Interviewer: The target is a BolA family transcriptional regulator from Gammaproteobacteria: MALMSTERIAMIRERLNRAFAPDALEIIDESAKHAGHASAGGAGHFVVEIVSAAFADKNSIQRHRMIFAALDDIMHSEIHALSIKASTPGETGT

The starting nanobody, numbered sequentially along its chain, is: QVQLVETGGGLVQPGGSLRLSCTASGFTVSDYAMTWYRQAPGKQRELVAVITAVLGVTNYTDSVRGRFTISRDNTKNMVYLQMNSLKPEDTAVYYCNVANSSSWGQGTQVTVSS

The two are predicted to dock like this:
């Protein structure tokens, strides 16, 4: 069952949509792809790909800080690991 | 019910200044990313400026950076766009938006001409 996974994705999506008004946002639950221990279904590992003009002239560290701040209220309870790809519309070539 | 009302547009000479206002109802502006867009005749609507929720980080399209400033007043539930050093290419209808929603106001016309 992916019910908790779907709910966690919705919580992340709502906060990132609200905070950054992104042009594109994709959230993938990759807990099952992790070596061995993720097969137990306990870890909340998410990959976030987000495109927003808000990230212009920000380096990777600054962009990650902005994203973590937007997720702060759920970061300790719902997210075990978070992989982030944050770009601007001008940086998306592919 | 979300509503956005843009005001403050007008006719101005090149090099002049205008301050646009966006009055929001149905939500609290500090809880959402707020944007300004503009649309010149025959062109697609383009992003001008953004202010993020949470940290209040501001950003701008390159053509206005250093000349325009987005801000908000949470006590009045308003967002502003201060436009300085205006150029003819800034002529457009300006719109504010919340979280890239499909809710748009009527916009406010800015015309920069001698």
């Amino acid at each position: 069952m992916a019910l908790m996974s779907t709910e966690r994705i919705a919580m992340i999506r709502e906060r990132l949509n609200r905070a950054f008004a992104p042009d594109a946002l994709e959230i993938i639950d990759e807990s099952a792809k992790h070596a061995g221990h993720a097969s137990a279904g306990g870890a909340g590992h998410f990959v976030v790909e987000i495109v927003s003009a808000a990230f212009a002239d920000k380096n990777s560290i600054q962009r990650h800080r902005m994203i973590f701040a937007a997720l702060d209220d759920i970061m300790h309870s719902e997210i075990h690991a978070l992989s982030i790809k944050a770009s601007t519309p001008g940086e998306t070539g592919t | 019910q979300v509503q956005l009302v843009e005001t403050g547009g007008g006719l101005v000479q090149p090099g002049g200044s205008l301050r646009l206002s966006c009055t929001a109802s149905g939500f609290t502006v500090s809880d959402y990313a707020m944007t300004w867009y503009r649309q010149a005749p025959g062109k697609q609507r383009e992003l001008v400026a953004v202010i993020t929720a949470v940290l209040g980080v501001t950003n701008y399209t390159d053509s206005v950076r250093g000349r325009f400033t987005i801000s908000r007043d949470n006590t009045k539930n308003m967002v502003y766009l201060q436009m300085n050093s205006l150029k003819p290419e800034d002529t457009a209808v300006y719109y504010c938006n919340v979280a890239n929603s499909s809710s748009w106001g009527q916009g406010t016309q800015v015309t920069v001409s001698s």

All structures and outcomes discussed here are computed predictions, not measurements.

What happens in the first round, with Val50Ile + Ala99Lys?

Designer: The pair ranks higher and becomes the parent sequence, the design that later replacements build on. In CDR2, Ile50 rests against the target's Ala54, as valine did. In CDR3, Ala99 only grazed the target's Asn17 and Ala21, whereas the longer lysine lies against Ala21. Both add hydrocarbon surface, but this round cannot divide the credit.

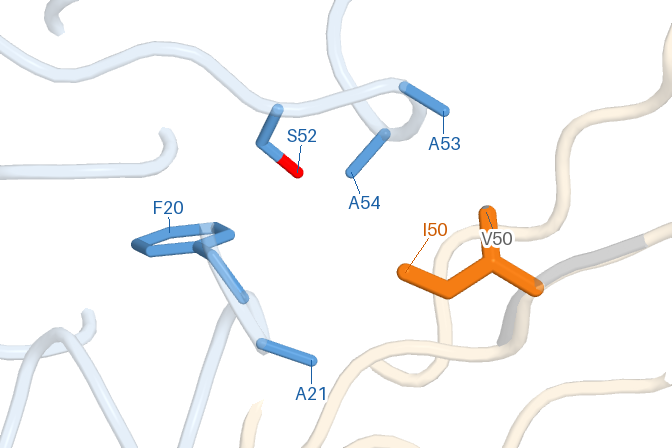
Val50Ile beside the target's Phe20, Ala21, Ser52, Ala53 and Ala54, with the old side chain gray, the new one orange and target residues blue. Throughout, dashed lines are the polar contacts of just the one model drawn; the text goes by what most predictions agree on, which may be fewer bonds.

Interviewer: What about Asp31Trp, in CDR1?

Designer: It ranks far lower. The aspartate only brushes the target's Arg18, and with tryptophan there is no reliable prediction of how the proteins meet. Losing a negative charge near that arginine might matter.

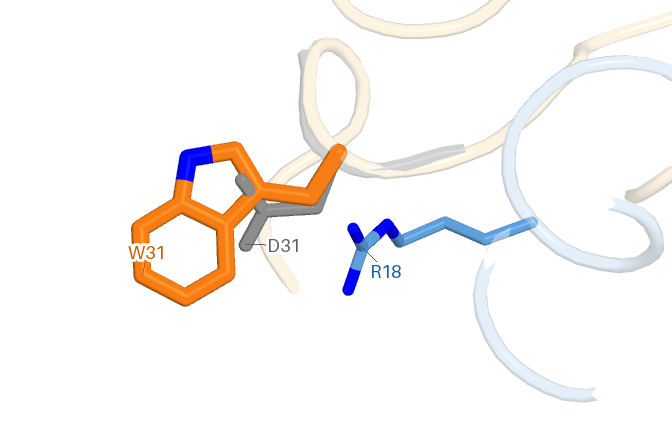
Asp31Trp near the target's Arg18, with the variant laid onto the earlier design's pose.

Interviewer: And Asp31Pro?

Designer: This is expected to hurt badly too, and again no dependable binding arrangement emerges. Two very different side chains fare alike, which suggests that aspartate supplies something, perhaps charge or loop shape, beyond its faint contact with the target's Arg18. Asp31 stays.

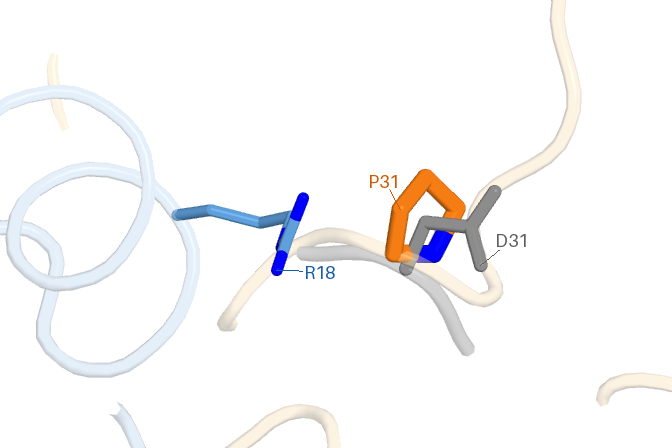
Asp31Pro, overlaid on the earlier design's pose, near the target's Arg18.

Interviewer: How does Leu55Asn fare, in CDR2?

Designer: It ranks lower. Leucine lies across Met66 and Ala69 on a target helix, while asparagine hardly reaches Ala69. The binder's Val54 picks up the target's Ala70, but the binder's Ala53 stops packing against the target's Ala19. A polar amide is probably a poor match for this greasy patch.

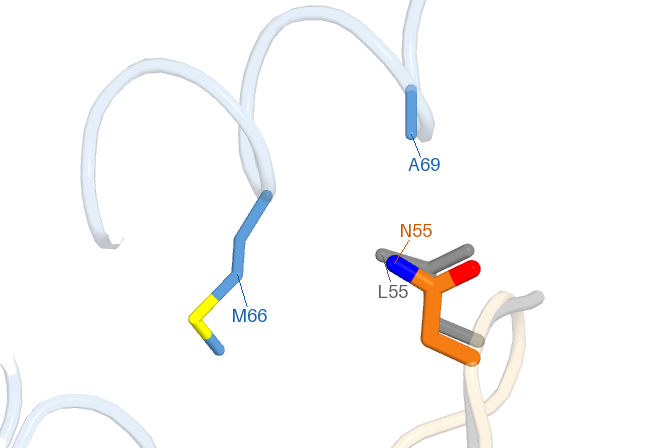
Leu55Asn with the target's Met66 and Ala69.

Interviewer: What does Asn59Ala do in the same loop?

Designer: It is expected to help, and it joins the parent sequence. Asparagine touched the target's Ala54 and Ala56 and hydrogen-bonded to their backbone; alanine keeps only the packing on Ala54. However, the binder's Val57 now meets the target's Lys58, the binder's Thr58 makes a backbone hydrogen bond with that lysine, and framework Arg65 settles against the target's Asp57. The smaller residue may let this stretch sit closer.

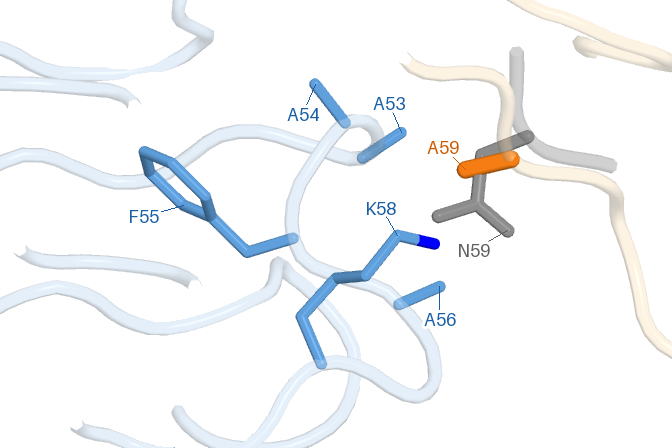
Asn59Ala beside the target's Ala53, Ala54, Phe55, Ala56 and Lys58.

Interviewer: And Asn100Met, in CDR3?

Designer: That ranks higher and is carried forward. Although Asn100 hydrogen-bonded to the target's Ala21 and Asp23 in the starting design, by now it merely skims the target's Asn17. Methionine makes no consistent contact, but the binder's Lys99 gains a hydrogen bond to the backbone of the target's Pro22. The benefit may be indirect, through the way the loop sits.

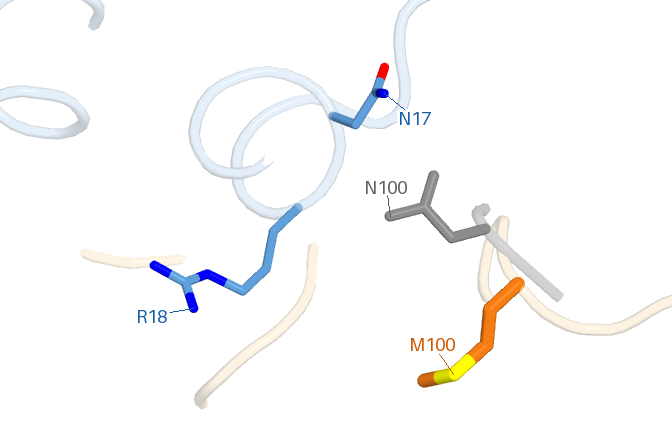
Asn100Met near the target's Asn17 and Arg18.

Interviewer: Back in CDR2, what comes of Thr58Trp?

Designer: The design ranks far lower, so threonine stays. Both residues make the same backbone hydrogen bond with the target's Lys58, so the contacts don't explain the drop. The large ring might disturb the nanobody itself.

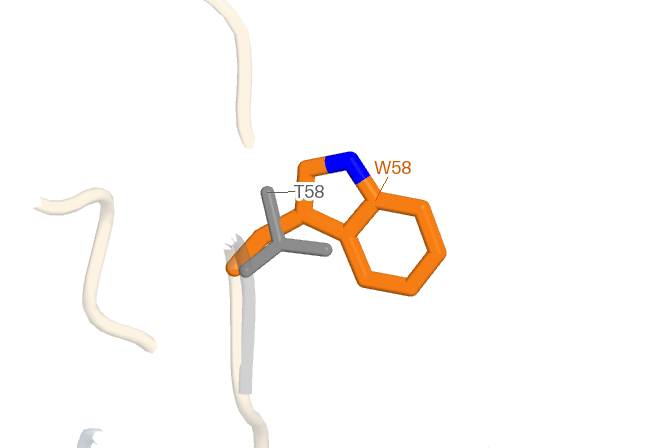
Thr58Trp, with no target residue close enough to be drawn.

Interviewer: What is the effect of Lys99Gly?

Designer: The ranking is about the same, and lysine is retained. Glycine gives up the hydrogen bond to the target's Pro22 and scarcely touches its Ala21. Meanwhile the binder's Met100 comes to rest on the target's Asn17, Ala21 and Pro22, which may make up for the loss.

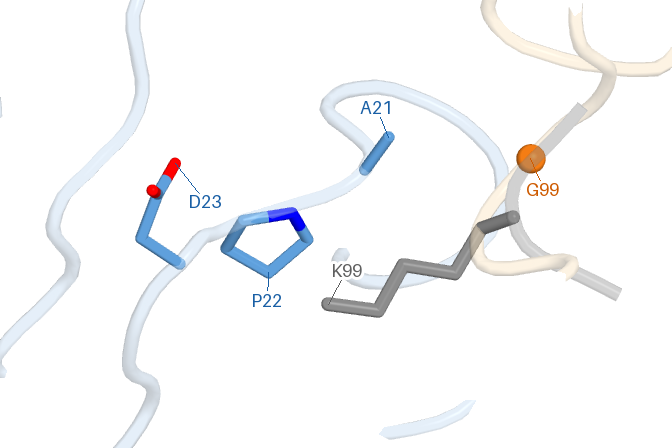
Lys99Gly with the target's Ala21, Pro22 and Asp23.

Interviewer: What about the reversal Ala59Asn?

Designer: It makes little difference, and alanine remains. Asparagine recovers its hydrogen bonds to the backbone of the target's Ala54 and Ala56, and the binder's Lys99 packs against the target's Pro22. In exchange, the binder loses Thr58's hydrogen bond and Arg65's packing. These look like comparable arrangements, so alanine's earlier advantage may depend on the surrounding sequence.

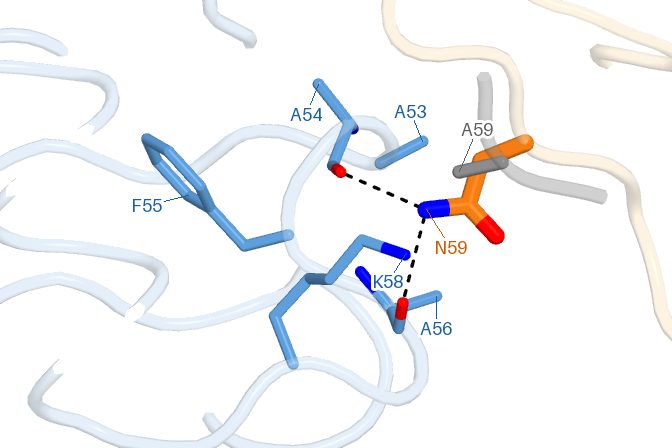
Ala59Asn beside the target's Ala53, Ala54, Phe55, Ala56 and Lys58.

Interviewer: And Val57Ile, also in CDR2?

Designer: That is expected to hurt. Valine touches both Lys58 and Met66 of the target, while isoleucine keeps only Met66. The extra carbon apparently fits less well between the target's loop and helix, so the parent sequence keeps valine.

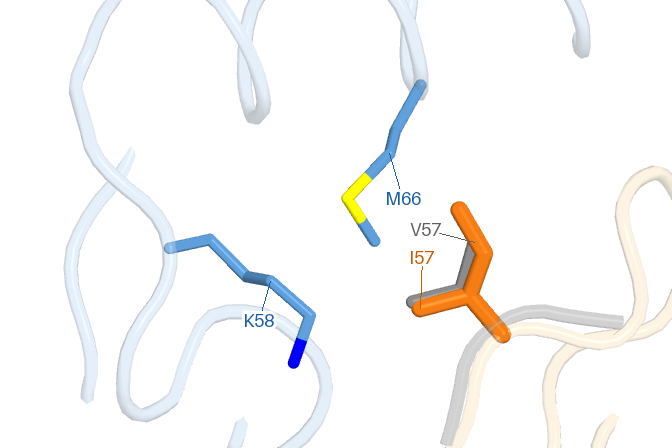
Val57Ile with the target's Lys58 and Met66.

Interviewer: How does Ile50Val come out?

Designer: It ranks lower. In the current parent sequence, isoleucine covers the target's Ala53 and Ala54, and valine reaches only Ala54. Alanines protrude very little, so a longer partner plausibly covers them better. This isolates a contribution from Ile50, which stays.

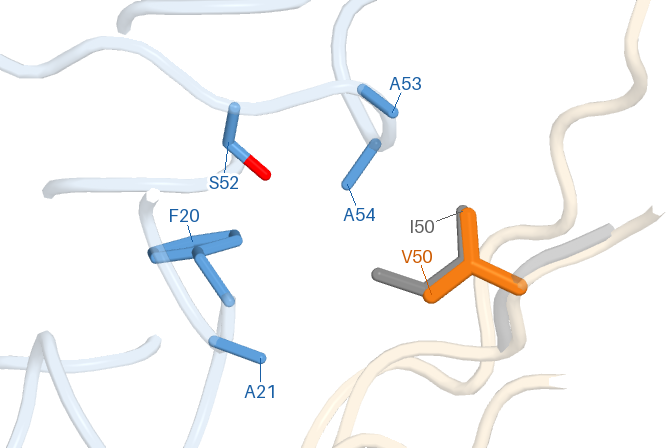
Ile50Val beside the target's Phe20, Ala21, Ser52, Ala53 and Ala54.

Interviewer: What happens with Tyr32Leu, in CDR1?

Designer: The variant ranks lower and is set aside. Leucine still lies against the target's Arg18, but over in CDR2, Val54 loses the target's Ala69 and Leu55 loses its Met66. An aromatic ring offers arginine a broad, flat face, and tyrosine may thereby help position the whole binder.

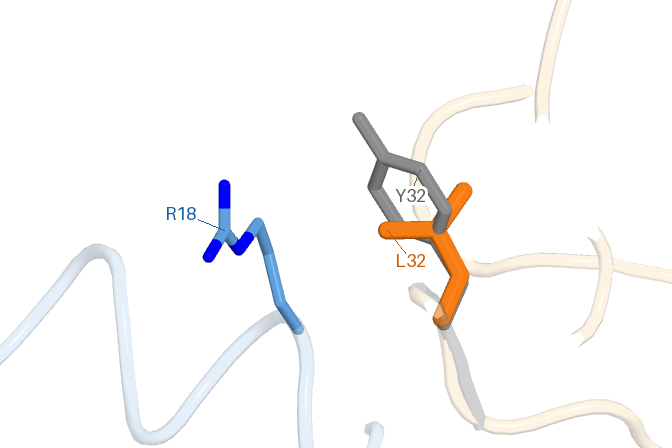
Tyr32Leu with the target's Arg18.

Interviewer: And Ala53Phe, in the binder's CDR2?

Designer: It is roughly neutral and is not adopted. Like alanine, phenylalanine packs on the target's Ala19 and shares a backbone-to-backbone hydrogen bond with it, and the ring also reaches the target's Arg18. The binder's Lys99 gains the target's Asn17, while Val54 loses the target's Ala69. The gains and the loss may cancel.

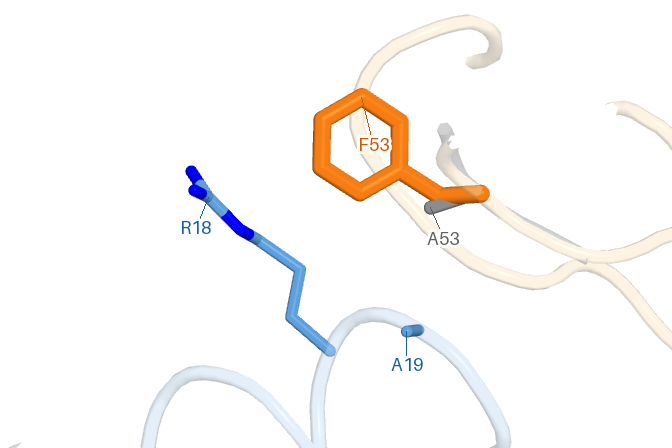
Ala53Phe with the target's Arg18 and Ala19.

Interviewer: What about its neighbor, with Thr52Ala?

Designer: The ranking hardly moves, and threonine stays. Alanine still meets the target's Phe20, so the hydroxyl seems dispensable. The binder's Val54 adds contacts with the target's Phe20 and Ala70, and Lys99 packs on the target's Pro22, while the binder's Arg65 loses its packing on the target's Asp57.

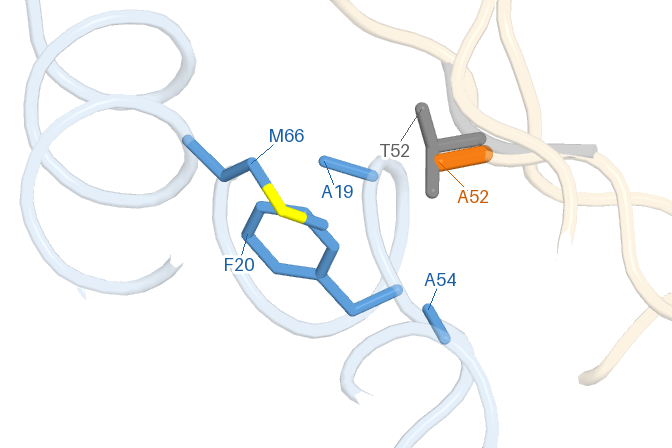
Thr52Ala among the target's Ala19, Phe20, Ala54 and Met66.

Interviewer: How does Lys99Val compare with the parent sequence?

Designer: It ranks about level, so lysine remains. Valine loses both the packing on the target's Ala21 and the hydrogen bond to its Pro22, and only grazes its Asn17. With glycine also tolerated, the lysine's contacts appear to count for little in this background.

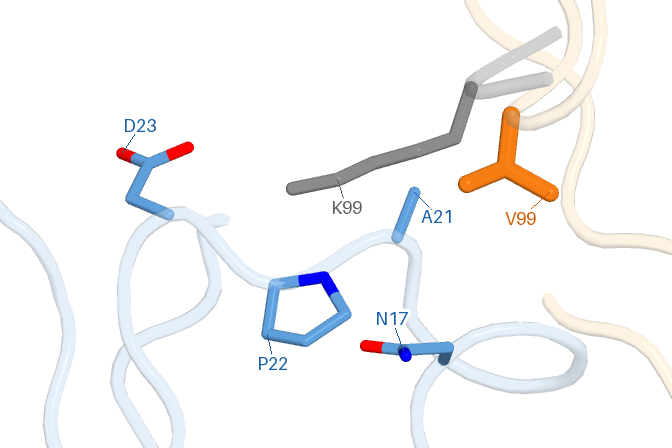
Lys99Val near the target's Asn17, Ala21, Pro22 and Asp23.

Interviewer: And Thr58Leu?

Designer: No real change is expected, and it is not kept. The backbone hydrogen bond to the target's Lys58 persists, and the binder's Lys99 gains packing on the target's Asn17 and Pro22. Since leucine is accepted and tryptophan is not, this position may tolerate moderate bulk only.

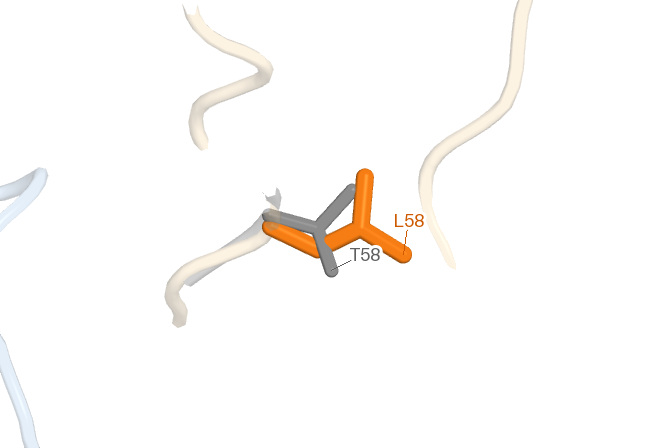
Thr58Leu, with no target residue near enough to appear.

Interviewer: What does Ala53Leu do in the binder?

Designer: It ranks far lower. Leucine keeps the packing and backbone hydrogen bond with the target's Ala19 and adds the target's Arg18, much as phenylalanine did, while the binder's Val54 gains the target's Ala70. Neither contacts nor size alone account for this. Perhaps a flat ring fits where a branched chain does not.

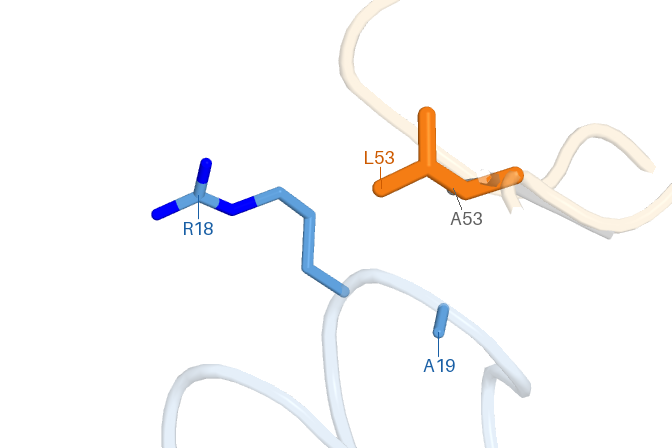
Ala53Leu with the target's Arg18 and Ala19.

Interviewer: What about Ile50Val + Ala59Asn together?

Designer: The combination is expected to hurt a great deal. Val50 loses the target's Ala53, and although Asn59 regains its hydrogen bonds, the binder's Thr58 bond and Arg65 packing disappear. New contacts from the binder's Asp31, Ala33 and Lys99 to the target's Arg18, Ala21 and Pro22, respectively, do not rescue it. Separately, Ile50Val ranked lower and Ala59Asn about level, so these positions, both touching the target's Ala54, may depend on each other.

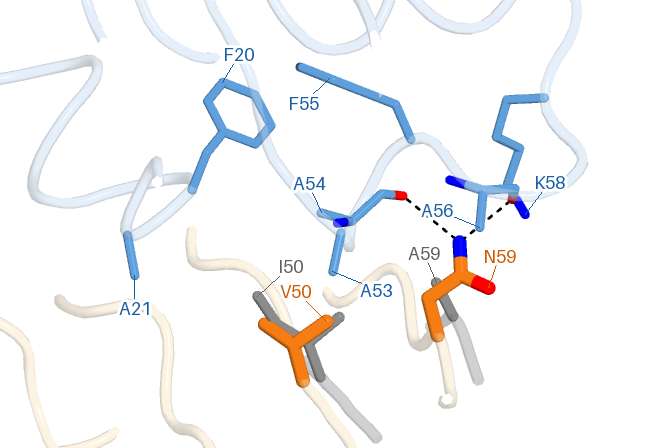
Ile50Val + Ala59Asn with the target's Phe20, Ala21, Ala53, Ala54, Phe55, Ala56 and Lys58.

Interviewer: And Ala53Ile in the binder?

Designer: It ranks lower. Isoleucine touches the target's Arg18 and Ala19 but loses the backbone hydrogen bond to Ala19, even as the binder's Val54 gains the target's Phe20 and Ala70. That bond cannot be the whole story, because leucine kept it and fared worse. Branched aliphatic side chains seem ill-suited here.

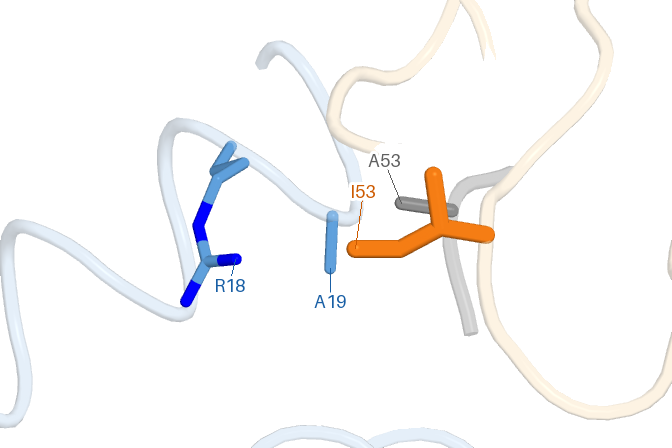
Ala53Ile with the target's Arg18 and Ala19.

Interviewer: Which design comes out best overall?

Designer: The one carrying Val50Ile + Asn59Ala + Ala99Lys + Asn100Met. It ranks far higher than the start, and its interface is predicted with confidence.

Its sequence is: QVQLVETGGGLVQPGGSLRLSCTASGFTVSDYAMTWYRQAPGKQRELVAIITAVLGVTAYTDSVRGRFTISRDNTKNMVYLQMNSLKPEDTAVYYCNVKMSSSWGQGTQVTVSS

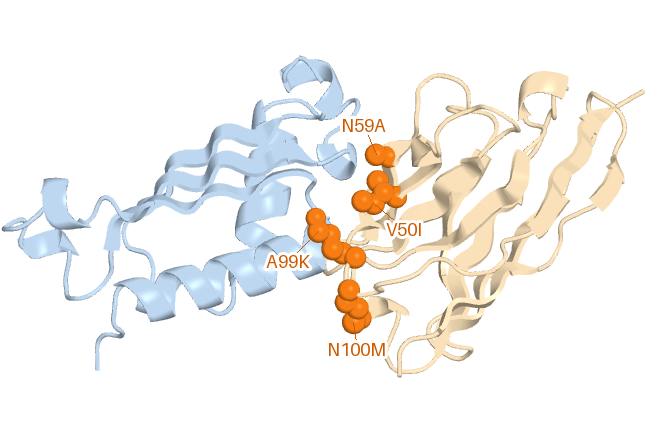
The whole final complex, with the target pale blue, the binder pale orange and side chains that differ from the start as orange spheres.

Interviewer: So what does this target want from a binder?

Designer: The predictions favor well-fitted nonpolar side chains, mostly from CDR2, supported by backbone hydrogen bonds. They prefer isoleucine at binder position 50 over the target's Ala53 and Ala54, with framework Leu47 alongside and alanine at 59, especially if 50 is valine. Leucine at 55 suits the target's Met66 and Ala69, and valine at 57 spans its Lys58 and Met66.

Around the target's Arg18, Ala19 and Phe20, they favor the binder's Asp31, aromatic Tyr32 and a small residue at 52, with Ala33 and Ala53 making backbone hydrogen bonds; phenylalanine is also tolerated at 53. In CDR3, position 99 is permissive, and methionine is preferred to asparagine at 100. The binder's Arg65 forms a salt bridge with the target's Asp57, while the binder's Asp62 puts a like charge nearby, but neither position is varied here.

In the binder, the predictions argue against tryptophan or proline at 31, leucine at 32, leucine or isoleucine at 53, asparagine at 55, isoleucine at 57, tryptophan at 58, and valine at 50, particularly together with asparagine at 59.